How does a helical binder grip a site that is both greasy and polar? The target, a peptidylprolyl isomerase from Sciaridae, offers a pocket of aromatic and aliphatic side chains bordered by loops bearing charges and hydrogen-bonding groups. A binder has to cover the nonpolar surface while leaving those polar groups with partners or access to water.

The target sequence is: MKTVASICIVLAALSSIVNSQKLQITVEENIEDCQYRAQKGDTLYTYYTGTFENGEVFDSNVGKRPYTFRLGARQVIRGMEQGTLGMCEGEKRELIIPSELAYGENGAGDIIPPNTTLIFQVELVKIMRNDEL

The starting design, an 86-residue minibinder, is: DEEEELEEFFDDMGFPFPDEDEKRRVVREIRDEIREMREEVRRADSPAEVRRLRRELFRFLRSLGVPLLAMAFFADLVEEEPEEEQ

A model of the two together, with the target as the first chain:
Amino acid sequence: MKTVASICIVLAALSSIVNSQKLQITVEENIEDCQYRAQKGDTLYTYYTGTFENGEVFDSNVGKRPYTFRLGARQVIRGMEQGTLGMCEGEKRELIIPSELAYGENGAGDIIPPNTTLIFQVELVKIMRNDEL
Amino acid sequence: DEEEELEEFFDDMGFPFPDEDEKRRVVREIRDEIREMREEVRRADSPAEVRRLRRELFRFLRSLGVPLLAMAFFADLVEEEPEEEQ
């Protein structure tokens, strides 16, 4: 079956693409008796600190009011959406976000260079959920 | 409707506009800038030019008080394909 060899070549190429950098999630503060987990449509109130791989902080709202976004509305980078999905109130996570799930090859203005991995420490302080979803 | 989408975004974020008139005015200014920037991105013929245009957009948005984490939303708006006219 000569077609099988062609399929293997295509699958190998797709496997190389799938093996690109992936989101890494570490739960740093777990919540044992979780009533609600963040889901699409929820408004999440968060504290975060974003650092580069060398530890330099590029952004943080710690000590200020919480940053609020609606999960699933593309209001934050994809890595933040994926990394906060399923969080409980009070939970803390470390997110290692590859550039493909952050600002990509274009970066973000003068602050985030192209092709840059970002590390976020995130605390979910509150979930606001509408009646439906 | 881009104007409605922008208003919802700022509402979700709880952005501290003094009143609804100021919100609408700022949203329209942003909408107009995004439309202009989207056309420039479409005409860009190098990745360096796209990066330059993104820097301009982000500088404009930061001057209005938009936080860095929110920049992903606006980058998506200017880099979207414009086929689905509403």

All structures and binding outcomes here are computational estimates, and none has been measured. Each design edits the binder and is compared with the reference, the best design up to that point.

Does the F9T variant retain less affinity than the starting design? No, it is predicted to retain about the same. In binder helix 1, F9 rests against target Q75, which the smaller threonine only grazes. The ring seems dispensable in this setting, and the reference keeps F9.

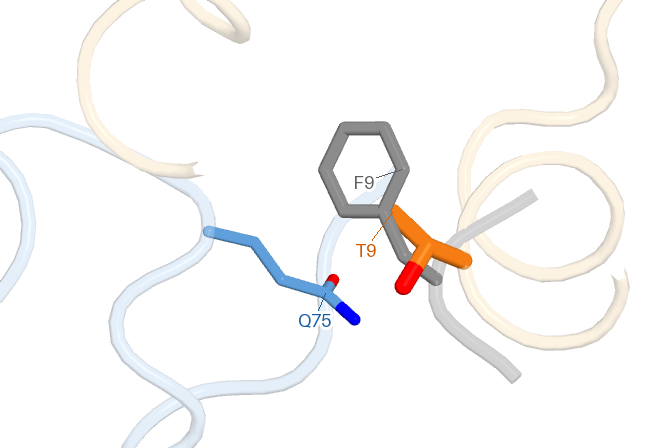
F9T beside target Q75, with the old side chain gray, the new one orange and the target's residues blue. Here and below, any dashes link polar atoms that lie close in one sampled model; the description keeps to bonds found in a majority of the models.

Does R55S push affinity up or down? Neither, in the prediction. Binder R55, in helix 3, lies against target G109, and serine is almost out of reach of it. This contact with a loop glycine apparently contributes little, and R55 stays.

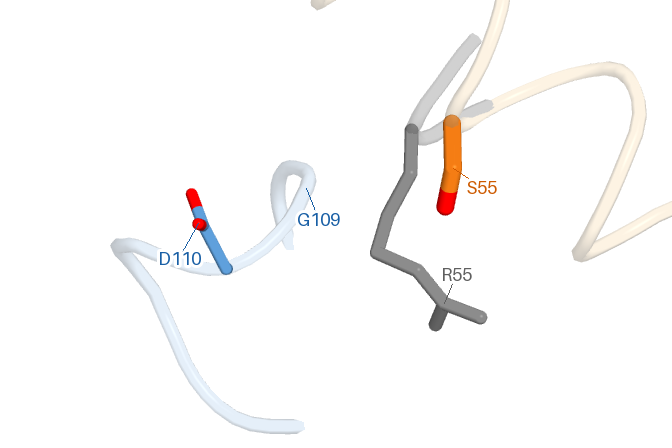
R55S with target G109 and D110.

What impact does F73W have on binding strength? Predicted binding is essentially unaffected. At this helix 4 position, either ring leans on target Q75. The larger indole finds no additional partner, and the reference is unchanged.

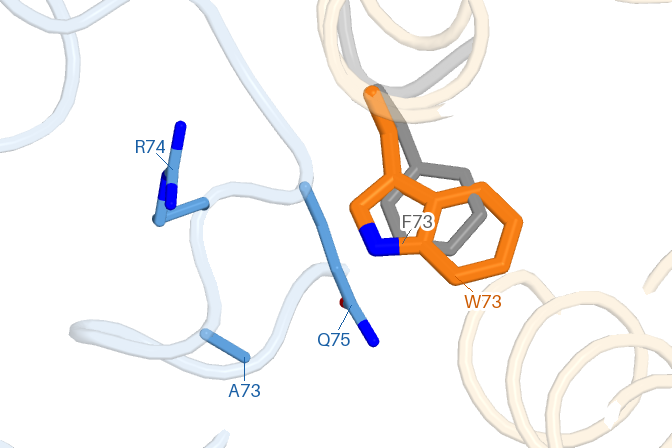
F73W with target A73, R74 and Q75.

Is M13A likely to strengthen binding? Yes, the model favors it. In helix 1, alanine keeps methionine's contact with target Y67 and adds a backbone hydrogen bond to target T68. Further backbone bonds appear in helix 4, from binder L68 to target D59 and from binder M71 and A72 to target Y103, although binder L69 loses touch with target M80. Removing bulk probably lets the binder sit closer. M13A enters the reference.

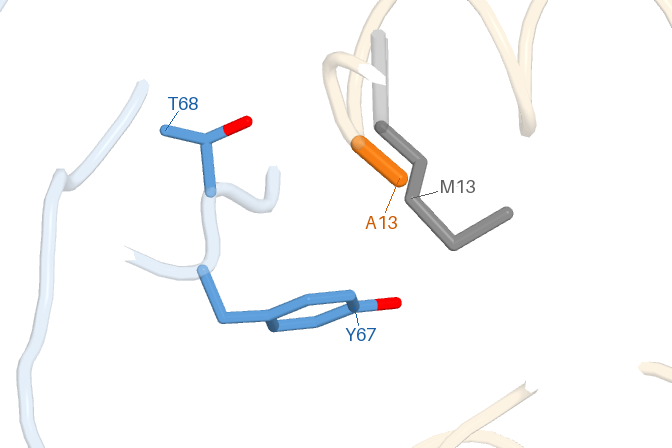
M13A with target Y67 and T68.

Does L69M leave the binder with less affinity than the reference? No, it is predicted to hold more. This helix 4 residue occupies the pocket formed by target Y48, Y67, V76 and F120, while its backbone bonds to that of target I77. Methionine preserves all this and also reaches target M80, and binder A70 now meets target Y67. A longer, flexible nonpolar chain seems to fill the pocket better. L69M is carried forward alongside M13A.

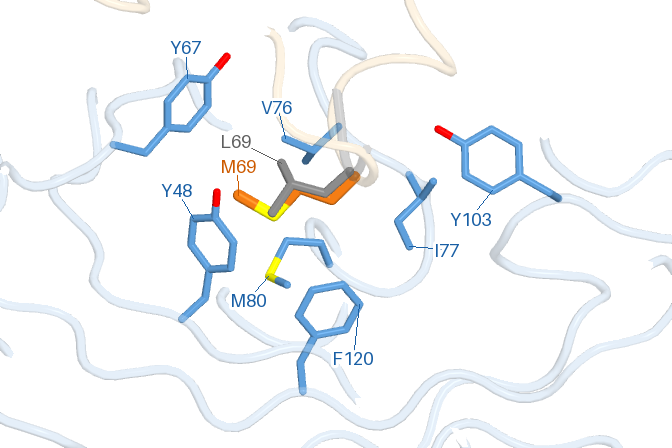
L69M among target Y48, Y67, V76, I77, M80, Y103 and F120.

Which way does F9L move affinity? Sharply down, by the prediction. Leucine still touches target Q75, but binder D12 loses its packing against Q75 and its backbone bond to target T68, and binder A70 leaves target Y67. Helix 1 may have shifted. Size alone is no explanation, since the smaller threonine is tolerated in the starting design. F9 stays.

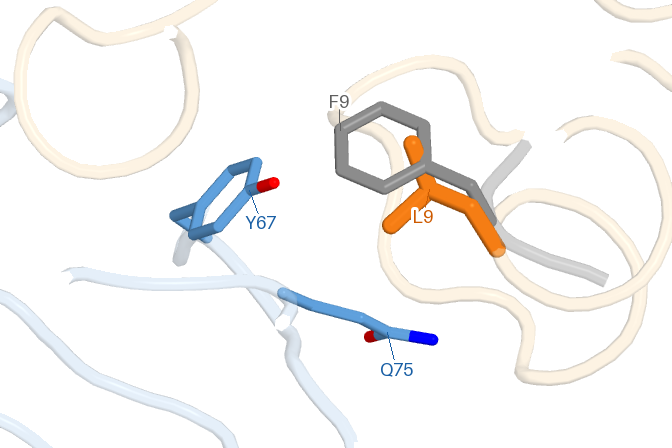
F9L with target Y67 and Q75.

What does F73W do to binding now that the reference carries M13A and L69M? Predicted binding strength decreases. Tryptophan contacts target Q75 just as phenylalanine does, but binder A70 parts from target Y67. The reseated binder may have less room for a large ring, so an edit that is neutral in one setting can cost in another. F73 remains.

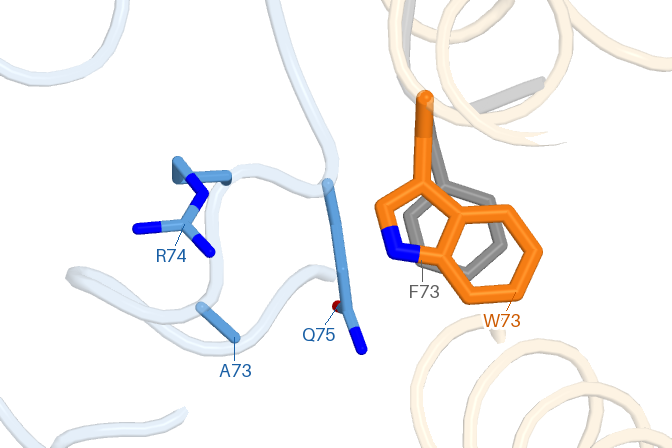
F73W in the updated binder, with target A73, R74 and Q75.

Is M71R likely to strengthen binding? No, it is expected to weaken it. Binder M71, in helix 4, makes a backbone hydrogen bond to target Y103. Arginine loses that bond and only brushes target Y103 and I111. Binder F58 gains contact with Y103, but binder R62 comes off I111. A long, charged side chain probably suits this largely nonpolar patch poorly, and the edit is dropped.

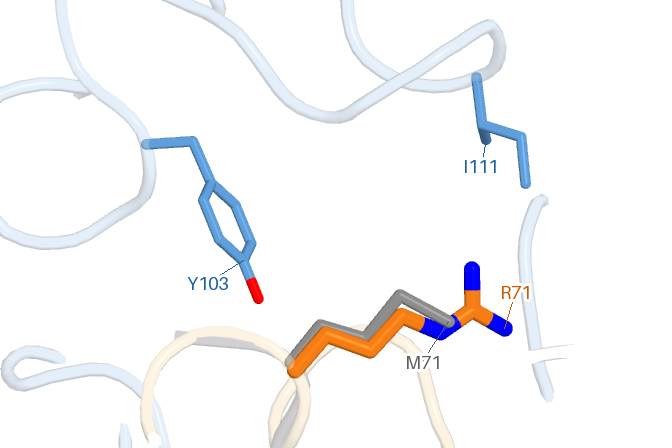
M71R with target Y103 and I111.

Does the M69S variant retain less affinity than the reference? Yes, the model gives it less. Serine keeps the backbone bond to target I77 and still touches target F120, but gives up target Y48, Y67, V76 and M80. A short polar side chain presumably leaves the pocket underfilled, and the backbone bond cannot compensate. M69 stays.

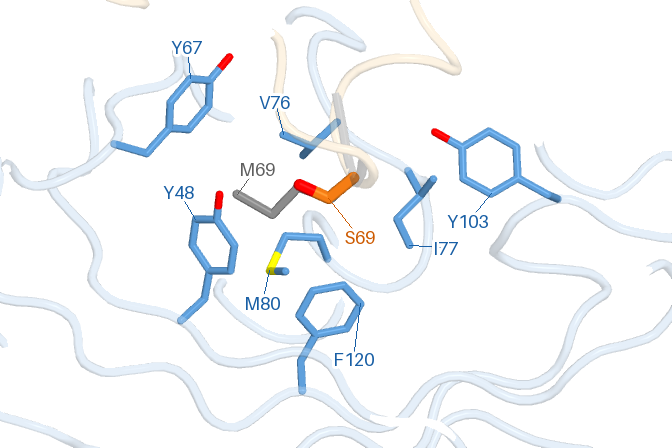
M69S among target Y48, Y67, V76, I77, M80, Y103 and F120.

Does A13L send affinity up or down? Far down, as computed. Leucine keeps alanine's contacts with target Y67 and T68, but helix 4 changes. Binder L68 loses its backbone bond to target D59, and binder M69 loses its bond to target I77. Binder L68 does reach target I112, and binder A70 trades packing against target Y67 for a backbone bond to it. With both methionine and leucine trailing alanine, bulk here seems to hinder the seating of helix 4. A13 is retained.

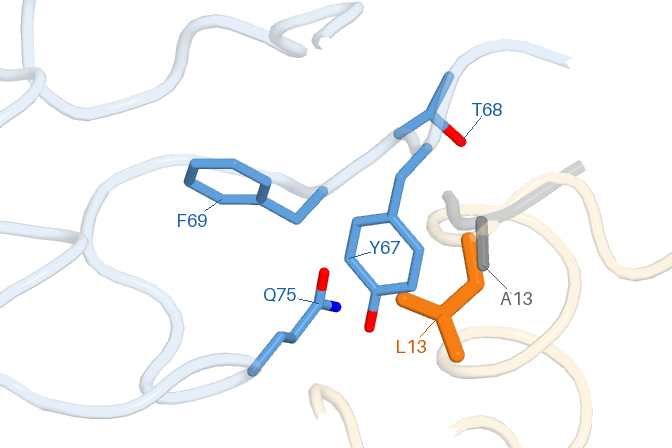
A13L with target Y67, T68, F69 and Q75.

How does E8D affect binding strength? The prediction is about the same. Binder E8, in helix 1, forms a salt bridge with target R70, which the shorter aspartate gives up for a glancing contact with target Q75. The bridge may matter little because binder D12 also pairs with R70. The reference keeps E8.

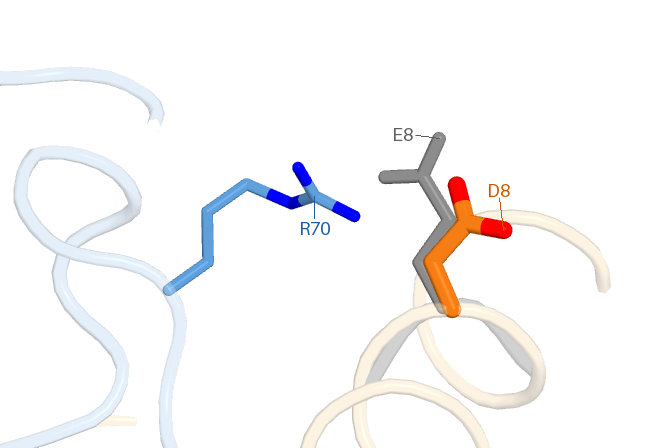
E8D with target R70.

Is F9Q likely to tighten binding? No, it is predicted to weaken it greatly. Glutamine still lies against target Q75, but binder D12 loses both its hydrogen bond and its packing there, and binder A13 leaves target Y67. As with leucine, the cost seems to come through disturbed neighbors. Why threonine escapes this in the starting design is not clear from the contacts. F9 stays.

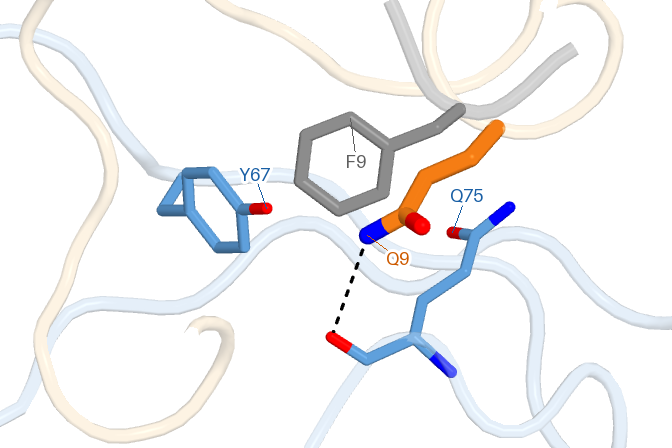
F9Q with target Y67 and Q75.

Does F58I hold less affinity than the reference? No, its modelled affinity is similar. In helix 3, isoleucine covers target A108 and G109 as phenylalanine does. Binder F15 gains target Y67, while binder R54 loses target N106 and G107 and binder E8 loses its bridge to target R70. This loop apparently does not need an aromatic partner, but the reference is unchanged.

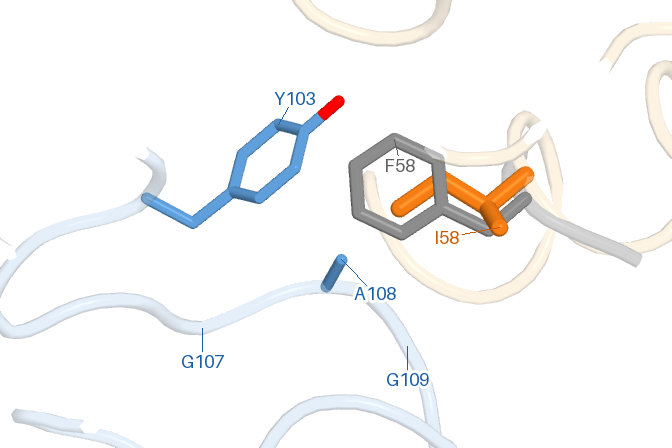
Binder F58I with target Y103, G107, A108 and G109.

Would F58E raise or lower affinity? Neither, the prediction suggests. Glutamate also covers target A108 and G109, and adds a hydrogen bond to the G109 backbone. Binder F15, P67 and L68 gain contacts with target Y67, Y48 and I112 respectively, while binder R54 leaves target N106 and binder A70 leaves Y67. The position seems exposed enough to accept a charge. The binder keeps F58.

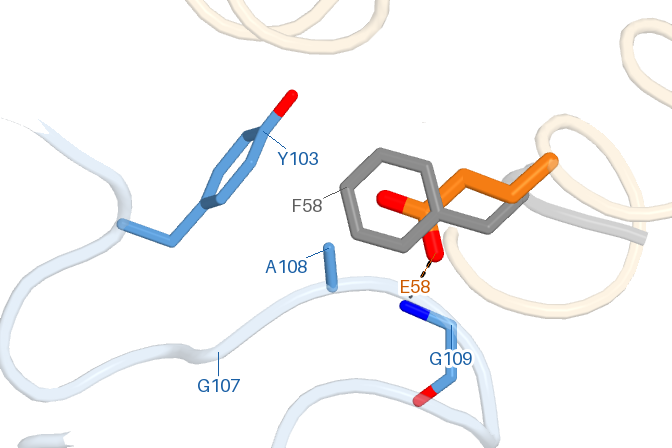
Binder F58E with target Y103, G107, A108 and G109.

What is the effect of R55K on binding? Predicted strength is about unchanged. In this reference, binder R55 lies against target G109 and D110 and forms a salt bridge with D110. Lysine, also long and positive, reproduces these contacts. R55 stays.

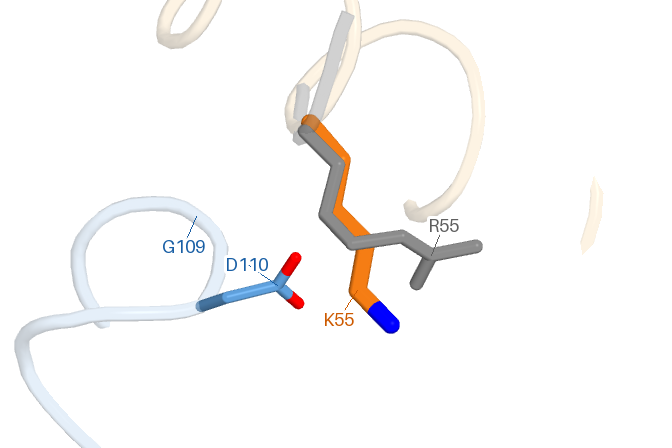
R55K with target G109 and D110.

Is L68V likely to strengthen binding? Yes, according to the prediction. At the start of helix 4, valine keeps leucine's contacts with target F58, D59 and I111 and its backbone bonds to target D59 and Y103, and it adds target I112. Binder F58 now meets Y103 and binder M71 meets I111, although binder R55 loses its bridge to target D110. The compact branched side chain plausibly lets its neighbors draw closer. L68V joins the reference.

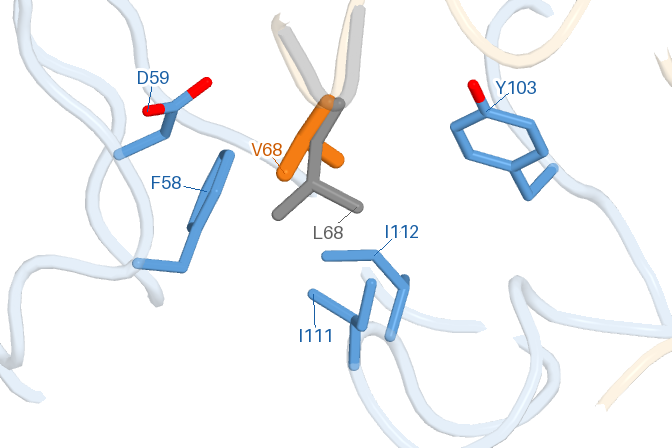
L68V with target F58, D59, Y103, I111 and I112.

Does the M71L variant retain less affinity than the reference? No, it is predicted to retain much the same. Leucine preserves the backbone bond to target Y103 and rests against that residue instead of target I111. Salt bridges form from binder R55 to target D110 and from binder R62 to target D59, while binder R54 leaves target N106 and binder F58 leaves Y103. Unlike arginine, another nonpolar side chain seems acceptable here. M71 stays.

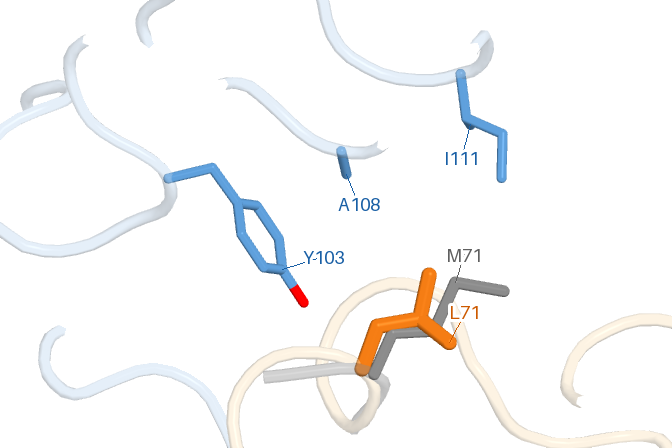
M71L with target Y103, A108 and I111.

The best design overall carries M13A/L68V/L69M. It is predicted to bind far better than the start, and its interface is modelled with confidence.

Its sequence is: DEEEELEEFFDDAGFPFPDEDEKRRVVREIRDEIREMREEVRRADSPAEVRRLRRELFRFLRSLGVPVMAMAFFADLVEEEPEEEQ

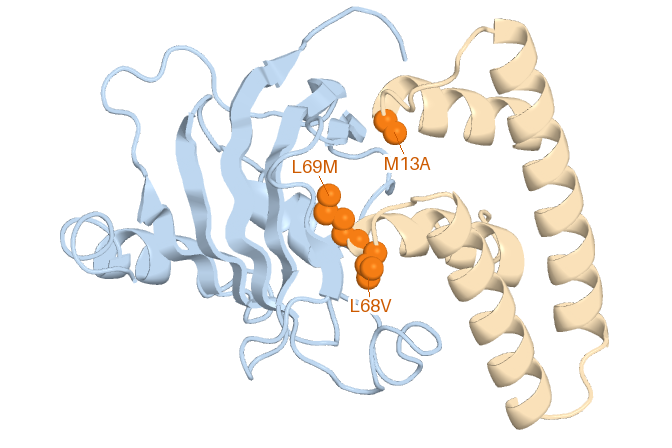
The whole final complex, with the target pale blue, the binder pale orange and the side chains that differ from the start as orange spheres.

So what does this target want from a binder? The predictions favor a nonpolar anchor in helix 4, with methionine at binder position 69 filling the pocket of target Y48, Y67, V76, M80 and F120, and a compact valine at position 68 against target F58, I111 and I112. They favor a small alanine at position 13, beside target Y67, probably because it lets the binder's backbone bond to target D59, T68, I77 and Y103. Binder position 71 does well with methionine or leucine, and phenylalanine is the safest choice at positions 9 and 73, beside target Q75.

Binder positions 8, 55 and 58 tolerate the changes tried, and salt bridges at the rim come and go with little apparent effect. The predictions argue against bulk at binder position 13, a short polar residue at 69, arginine at 71 and, once M13A and L69M are in place, tryptophan at 73 or leucine or glutamine at 9.